Mutating a minibinder against a Novosphingobium pyridoxamine 5'-phosphate oxidase family protein

A tryptophan on one of the target's helices offers its broad ring to the binder, with leucines on one side and a strand-borne phenylalanine on the other. The target is a pyridoxamine 5'-phosphate oxidase family protein from Novosphingobium sp., and a 90-residue minibinder meets it mainly through two helices. All structures and effects on binding here are computed, not measured.

Target sequence: MKPEIRDAFWQALARSPIVMLRLAGAGERTEHALANPMTAQIDSNAAGCVWFFMSRDSALAAGGPAQADFSATGHDVFAVLEGELVEEVDPAVFDRFFTEEVAAWFVGDKASDEALLMRFDIANAEVWMKDLWVSGLLRCLTGQAQQKGDHDSGPIS

Starting binder: MVTFKQLLEKVEEKLSDFLEDKEKIKEAFEERMEEIKDEEEQEKAKEKFKKALAELRKPYKSILVDYLDILIVEDPDIKETVDDLKEILR

Co-folded model of the target and the binder:
């Protein structure tokens, strides 16, 4: 992926880290295929993945192939991420992300026992730079040359 | 946690963005059609317009439909309104 598009994606996700996450193979519009709004945990030193806290009872806890759809606040970035959802087993990673804000999600006896940390290993991303992409559609209609840098796909790392 | 209010605000923002972008594409198409006199070139421009709208809908449809479906789960009384909004995205 072009570095400027990759960097724009990570900056936009950091500003507004909400994605719609679903397991693959349930992609039909059924009640079982419902996407889940999830908050991504980001480590700028760990390119190529993001993490999600969830209840151990979540359907997403089954893991496996997954898709995350992202739309930045404002007219900045759209992204579709494909990859693998797996349990994060390193307690140091868990502790790094398990803030008081996250712990408040898991009201109960011991929030750290109820919280599951899943890692989403991103295999492919398709990223649109929305303003450039819309400008490219307009240029196509007016017969002008195709612009560059409005859209790309590939590895995100 | 993502709240119902946050979901509704996101839907409102992205639907407004889609309608704004769609209007920009429509206006550019109408302006281009006024410049073209050749019938064959007019048909090419119409096909480019249809393609541009289809490309515009792809990311908006993927994201907005998911948000709209969650809103129905949270408040089933809005289902008819959500179904009307989904039609706008077709």
């Amino acid at each position: 992926m072009k570095p400027e598009i990759r960097d724009a994606f990570w900056q936009a996700l950091a500003r507004s880290p909400i994605v719609m996450l679903r397991l693959a193979g349930a992609g039909e519009r059924t009640e079982h295929a419902l996407a889940n709004p999830m908050t991504a945990q980001i480590d700028s030193n760990a390119a190529g993945c993001v993490w999600f806290f969830m209840s151990r009872d979540s359907a997403l806890a089954a893991g496996g192939p997954a898709q995350a759809d992202f739309s930045a606040t404002g007219h900045d970035v759209f992204a579709v991420l494909e990859g693998e959802l797996v349990e994060e087993v390193d307690p140091a990673v868990f502790d790094r992300f398990f803030t008081e804000e996250v712990a408040a999600w898991f009201v109960g006896d011991k929030a750290s026992d109820e919280a599951l940390l899943m890692r989403f290993d991103i295999a492919n991303a398709e990223v649109w730079m929305k303003d450039l992409w819309v400008s490219g559609l307009l240029r196509c209609l007016t017969g002008q040359a195709q612009q560059k840098g409005d859209h790309d796909s590939g590895p995100i790392s | 946690m993502v709240t119902f209010k946050q979901l509704l605000e996101k839907v409102e923002e992205k639907l407004s963005d889609f309608l704004e972008d769609k209007e920009k594409i429509k206006e550019a198409f109408e302006e281009r059609m006024e410049e073209i006199k050749d019938e064959e070139e007019q048909e090419k421009a119409k096909e480019k317009f249809k393609k541009a709208l289809a490309e515009l809908r792809k990311p908006y449809k993927s994201i907005l439909v998911d948000y709209l479906d969650i809103l129905i789960v949270e408040d089933p009384d809005i289902k008819e309104t959500v179904d009307d909004l989904k039609e706008i995205l077709r």

Each mutant is built on, and compared with, the baseline, meaning the best design so far. Mutations always refer to the binder.

The I25Q+Y60M mutant's predicted binding falls far below the baseline's. Ile25, on the first helix, normally rests against target Leu137, Leu138 and Leu141, while Tyr60, on the second, meets target Phe78. Glutamine brings a polar amide to a greasy patch, and methionine gives up an aromatic ring. Either could be costly, but they change together and the mutant has no reliable pose.

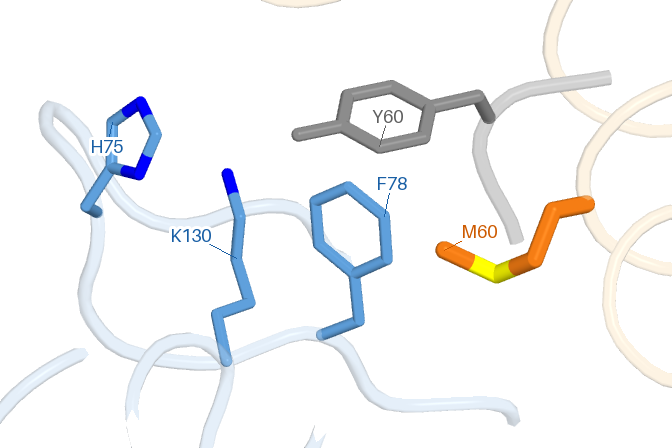
Y60M near target His75, Phe78 and Lys130, overlaid on the earlier pose, with the old side chain gray, the new one orange and target residues blue. Throughout, dashed lines are the polar contacts of just the one model drawn; the text follows the consensus of the predictions, so the two can differ.

If the binder is given E13M+F49M, it is predicted to bind worse. Glu13, on the first helix, lies against target Thr73 and hydrogen-bonds to the backbone of Gly74, a bond methionine is poorly equipped to replace. Phe49, on the second helix, only grazes target Leu141. The lost polar group is a plausible cause, though the pose is uncertain and neither mutation is tested alone.

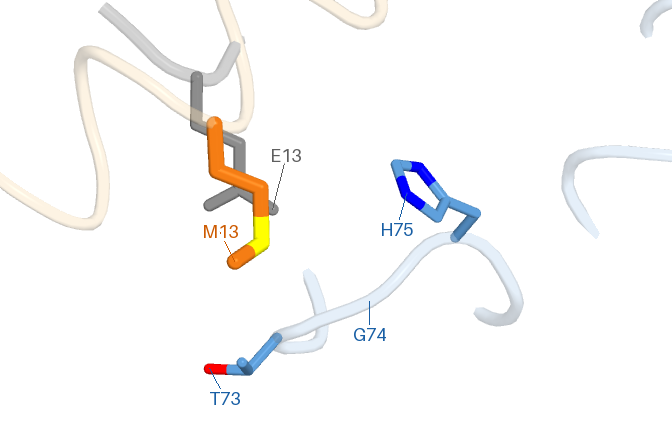
E13M beside target Thr73, Gly74 and His75.

In the I63Q mutant, the predicted interaction is weakened. Ile63 sits on the second helix against target Ser71 and Phe78. The model cannot place this mutant with confidence, but burying an amide beside a phenyl ring probably costs hydrogen bonds to water that the site does not repay.

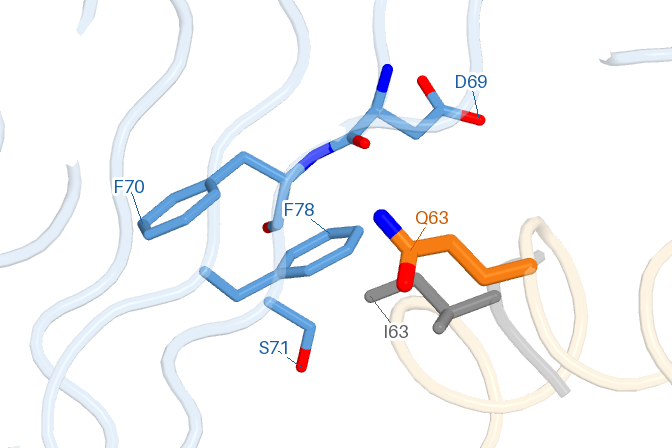
I63Q with target Asp69, Phe70, Ser71 and Phe78.

Modelled binding by the V65I mutant resembles that of the baseline. Val65, on the second helix, just brushes target Arg29, and isoleucine finds no lasting partner. An extra carbon at the fringe seems to matter little, and the baseline stays.

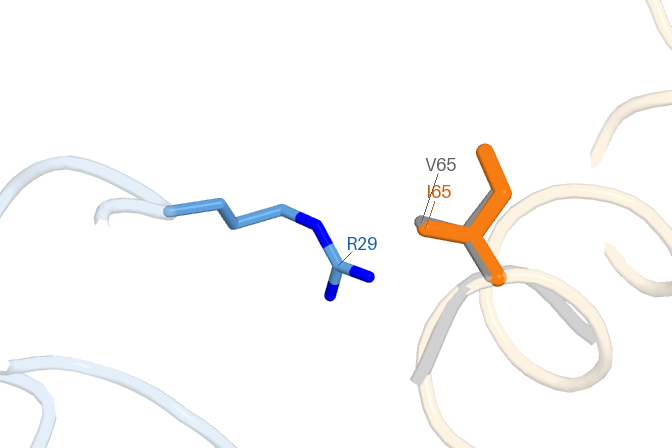
V65I near target Arg29.

D21F is predicted to leave the complex about as stable as before. Asp21, on the first helix, touches target Val134, and phenylalanine extends that contact to His75 and Lys130. Meanwhile binder Asp17 stops packing against His75, and binder Lys10 and Lys14 trade hydrogen-bond partners. The gains and losses may cancel, and the mutation is not kept.

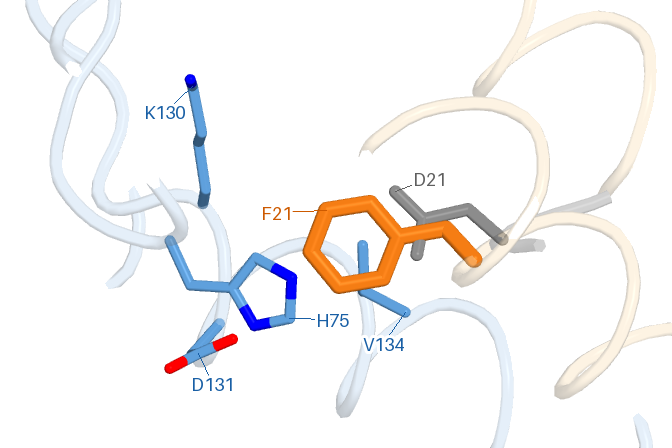
D21F among target His75, Lys130, Asp131 and Val134.

The R32K+I63Q mutant is predicted to underperform the baseline by a wide margin. It again removes the isoleucine from target Phe78, and also replaces Arg32, on the first helix, which skims target Leu141 and Thr142. The drop exceeds that of I63Q alone, so R32K may add a cost despite keeping the charge. Such faint contacts do not explain why, and no dependable pose emerges.

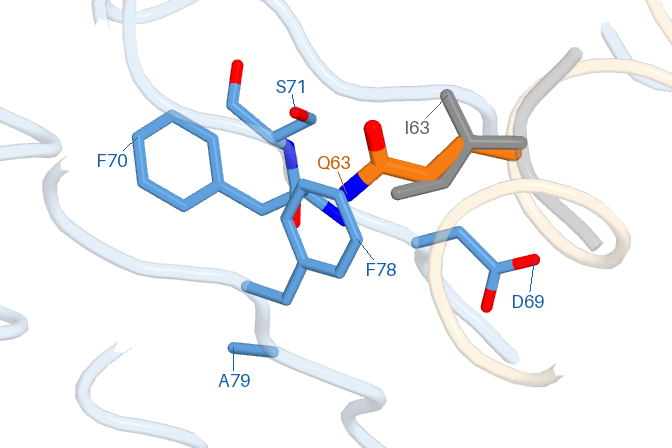
I63Q from the double mutant, overlaid on the earlier pose near target Asp69, Ser71 and Phe78.

Given L56W, the binder is expected to hold the target less well. Leu56, on the second helix, nestles against target Trp133 and Leu137. Tryptophan is also hydrophobic, but its rigid double ring may be too large for the space. Without a trustworthy pose, crowding remains an inference.

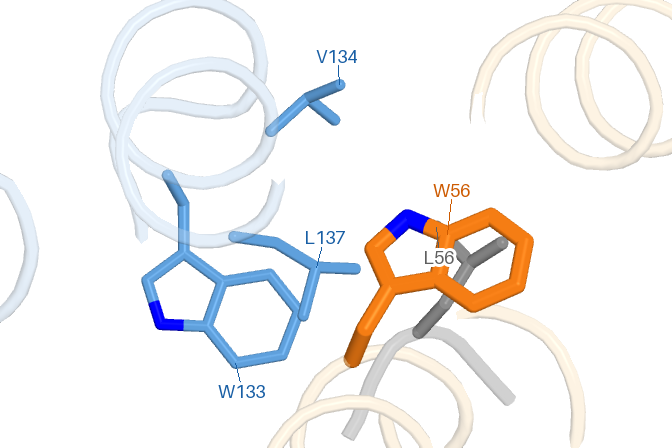
L56W beside target Trp133, Val134 and Leu137.

In the K48M mutant, the computed interaction is preserved. Lys48, on the second helix, scarcely reaches target Cys140 and Leu141, whereas methionine settles against both. The nonpolar match is sensible, yet it brings no clear benefit and is not carried forward.

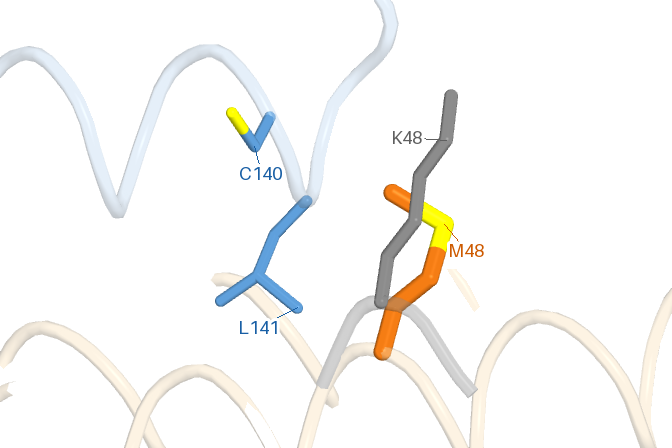
K48M next to target Cys140 and Leu141.

Predicted binding by the L56V mutant is much like the baseline's. The shorter valine keeps target Leu137 but lets go of Trp133, and binder Asp66 loses its salt bridge to target Arg29. Read alongside L56W, this suggests that position 56 tolerates shrinking better than growing. Leucine stays.

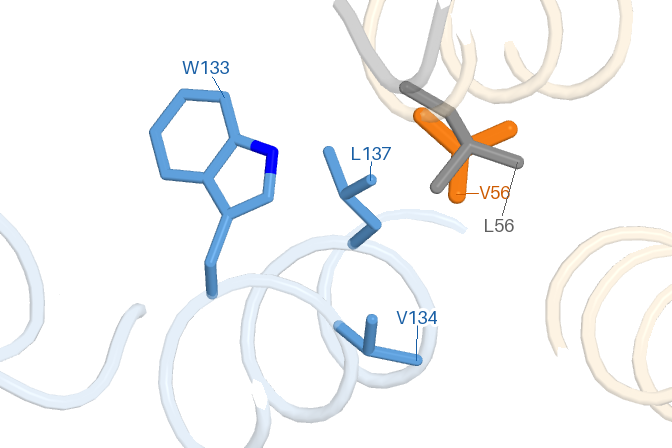
L56V with target Trp133, Val134 and Leu137.

V65I+D66H leaves the modelled stability of the complex essentially unchanged. Ile65 again has no steady partner. Asp66, on the second helix, forms salt bridges with target Arg22 and Arg29 and touches Ala35, but sits near the like-charged Asp69. Histidine hydrogen-bonds to Arg22 and Asp69 and rests on Met20, Arg22 and Ala35, while binder Ile70 leaves Met20. Giving up salt bridges to relieve repulsion looks like an even trade, and neither mutation is kept.

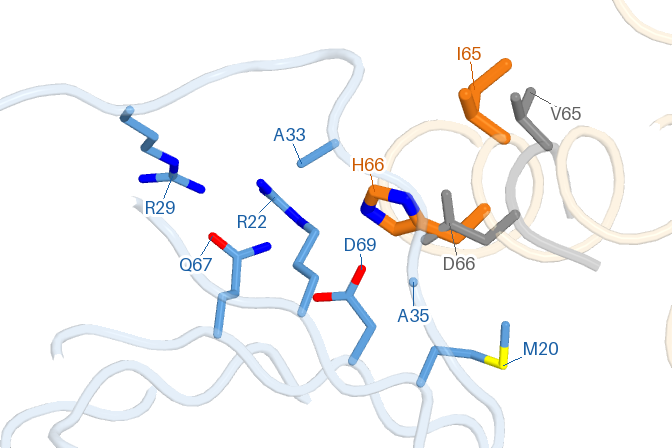
D66H and V65I near target Met20, Arg22, Arg29, Ala35 and Asp69.

The P59V mutant's predicted binding far outperforms the baseline's. Pro59 lies within the second helix against target Phe78 and Trp133, and valine touches the same rings. Binder Tyr60 actually loses Phe78, and binder Ser62 loses its hydrogen bond to target Asp69, so the contacts do not explain the gain. Proline lacks the backbone NH that a helix uses for hydrogen bonding, and replacing it may steady the helix while keeping a nonpolar side chain in place. This mutant becomes the baseline.

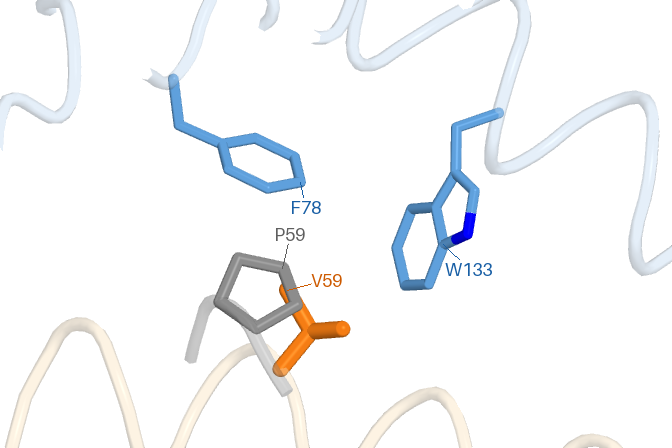
P59V against target Phe78 and Trp133.

If this binder is given V59L+I70F, it is predicted to bind better. Leucine keeps target Phe78 and Trp133 and also reaches Lys130. Farther along the second helix, Ile70 touches target Met20 and Pro37, while its replacement spreads over Leu34, Asn36 and Pro37. Binder Lys24 gains target Leu138, Ser62 gains Phe78, and Glu55 takes over from Leu56 at Trp133. Both larger side chains plausibly cover more surface, but the credit cannot be divided. Both are carried forward.

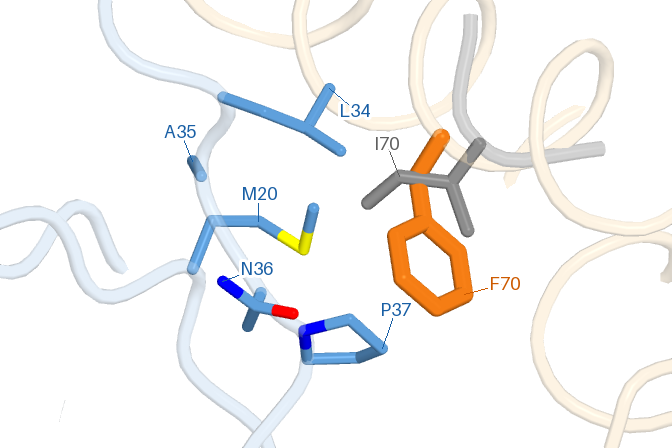
I70F with target Met20, Leu34, Asn36 and Pro37.

In the I63W mutant, the interaction is predicted to weaken. Tryptophan keeps isoleucine's partners, target Ser71 and Phe78, and adds Asp69, Phe70 and Val80, while binder Tyr60 replaces Ser62 against Phe78. Touching more is not the same as fitting better. Since glutamine also fares worse here, the position appears to prefer a nonpolar side chain of moderate size, and Ile63 stays.

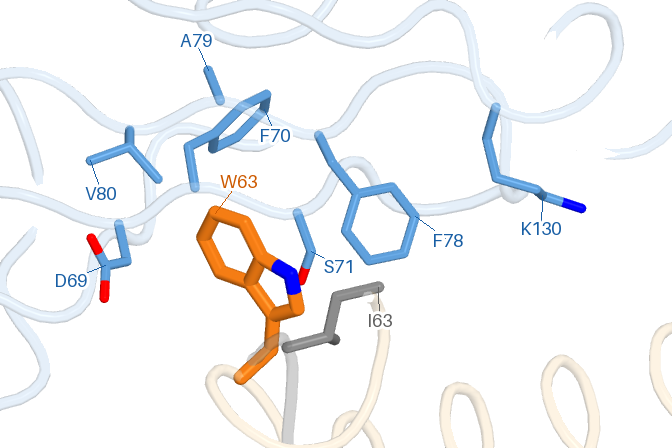
I63W among target Asp69, Phe70, Ser71, Phe78 and Val80.

Computed binding by the Y67K mutant surpasses that of the baseline. Tyr67, on the second helix, leans on target Met20. Lysine keeps that contact and adds a salt bridge to target Asp69, which suits a side chain with a hydrocarbon stem and a charged tip. Binder Lys14 and Tyr60 also gain target Phe78, although Leu7, Ser62 and Phe70 lose contact with target Pro37, Phe78 and Leu34, respectively. The charge pair probably drives the gain, and this mutant becomes the baseline.

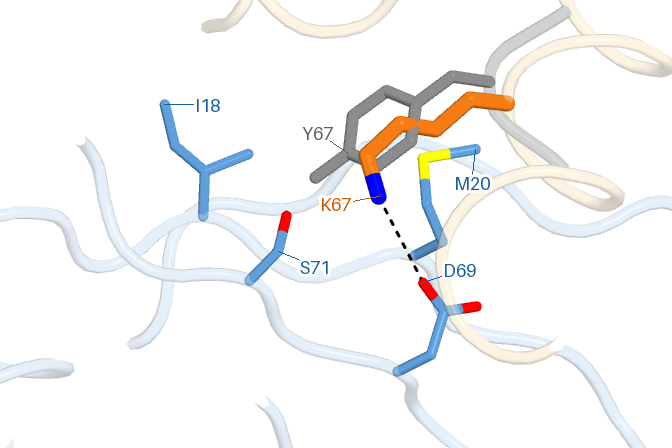
Y67K near target Ile18, Met20, Asp69 and Ser71.

K67F is predicted to destabilize the complex severely. Phenylalanine still touches target Met20 but cannot pair with Asp69, and binder Lys14 and Tyr60 leave Phe78. Binder Thr3, Leu7 and Glu13 pick up contacts that evidently do not compensate. With both aromatic residues trailing lysine, the positive charge looks like the valuable feature, so Lys67 stays.

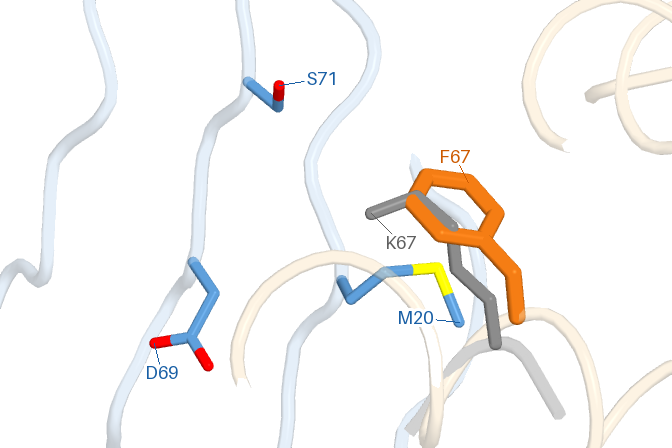
K67F beside target Met20, Asp69 and Ser71.

The best design overall is the Y67K mutant, which differs from the start by P59L+Y67K+I70F. It has a confidently modelled interface and is predicted to bind far better than the starting binder.

Final binder: MVTFKQLLEKVEEKLSDFLEDKEKIKEAFEERMEEIKDEEEQEKAKEKFKKALAELRKLYKSILVDKLDFLIVEDPDIKETVDDLKEILR

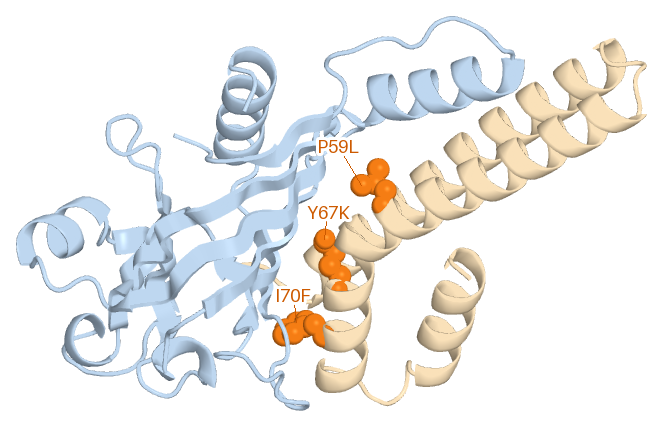
The final complex, with the target pale blue, the binder pale orange and side chains that differ from the start shown as orange spheres.

The predictions favor a nonpolar core along the binder's second helix. Position 59 wants an aliphatic residue in place of proline against target Phe78 and Trp133, and the final leucine also reaches Trp128. Position 63 does best with isoleucine against target Ser71 and Phe78, and position 56 accepts leucine or valine. Beside this core, position 67 favors a lysine that spans target Met20 and Asp69. Phenylalanine at 70, over target Pro37, is supported only jointly with Leu59.

Ile25 on the target's leucines, Tyr60 on Phe78, Glu13 at the Gly74 backbone and Arg32 near Thr142 seem worth keeping, though each is changed only in a double mutant. The predictions argue against tryptophan at 56 or 63, glutamine at 63 and an aromatic ring in place of Lys67, and they show little return from the greasier side chains tried at 21, 48 and 65.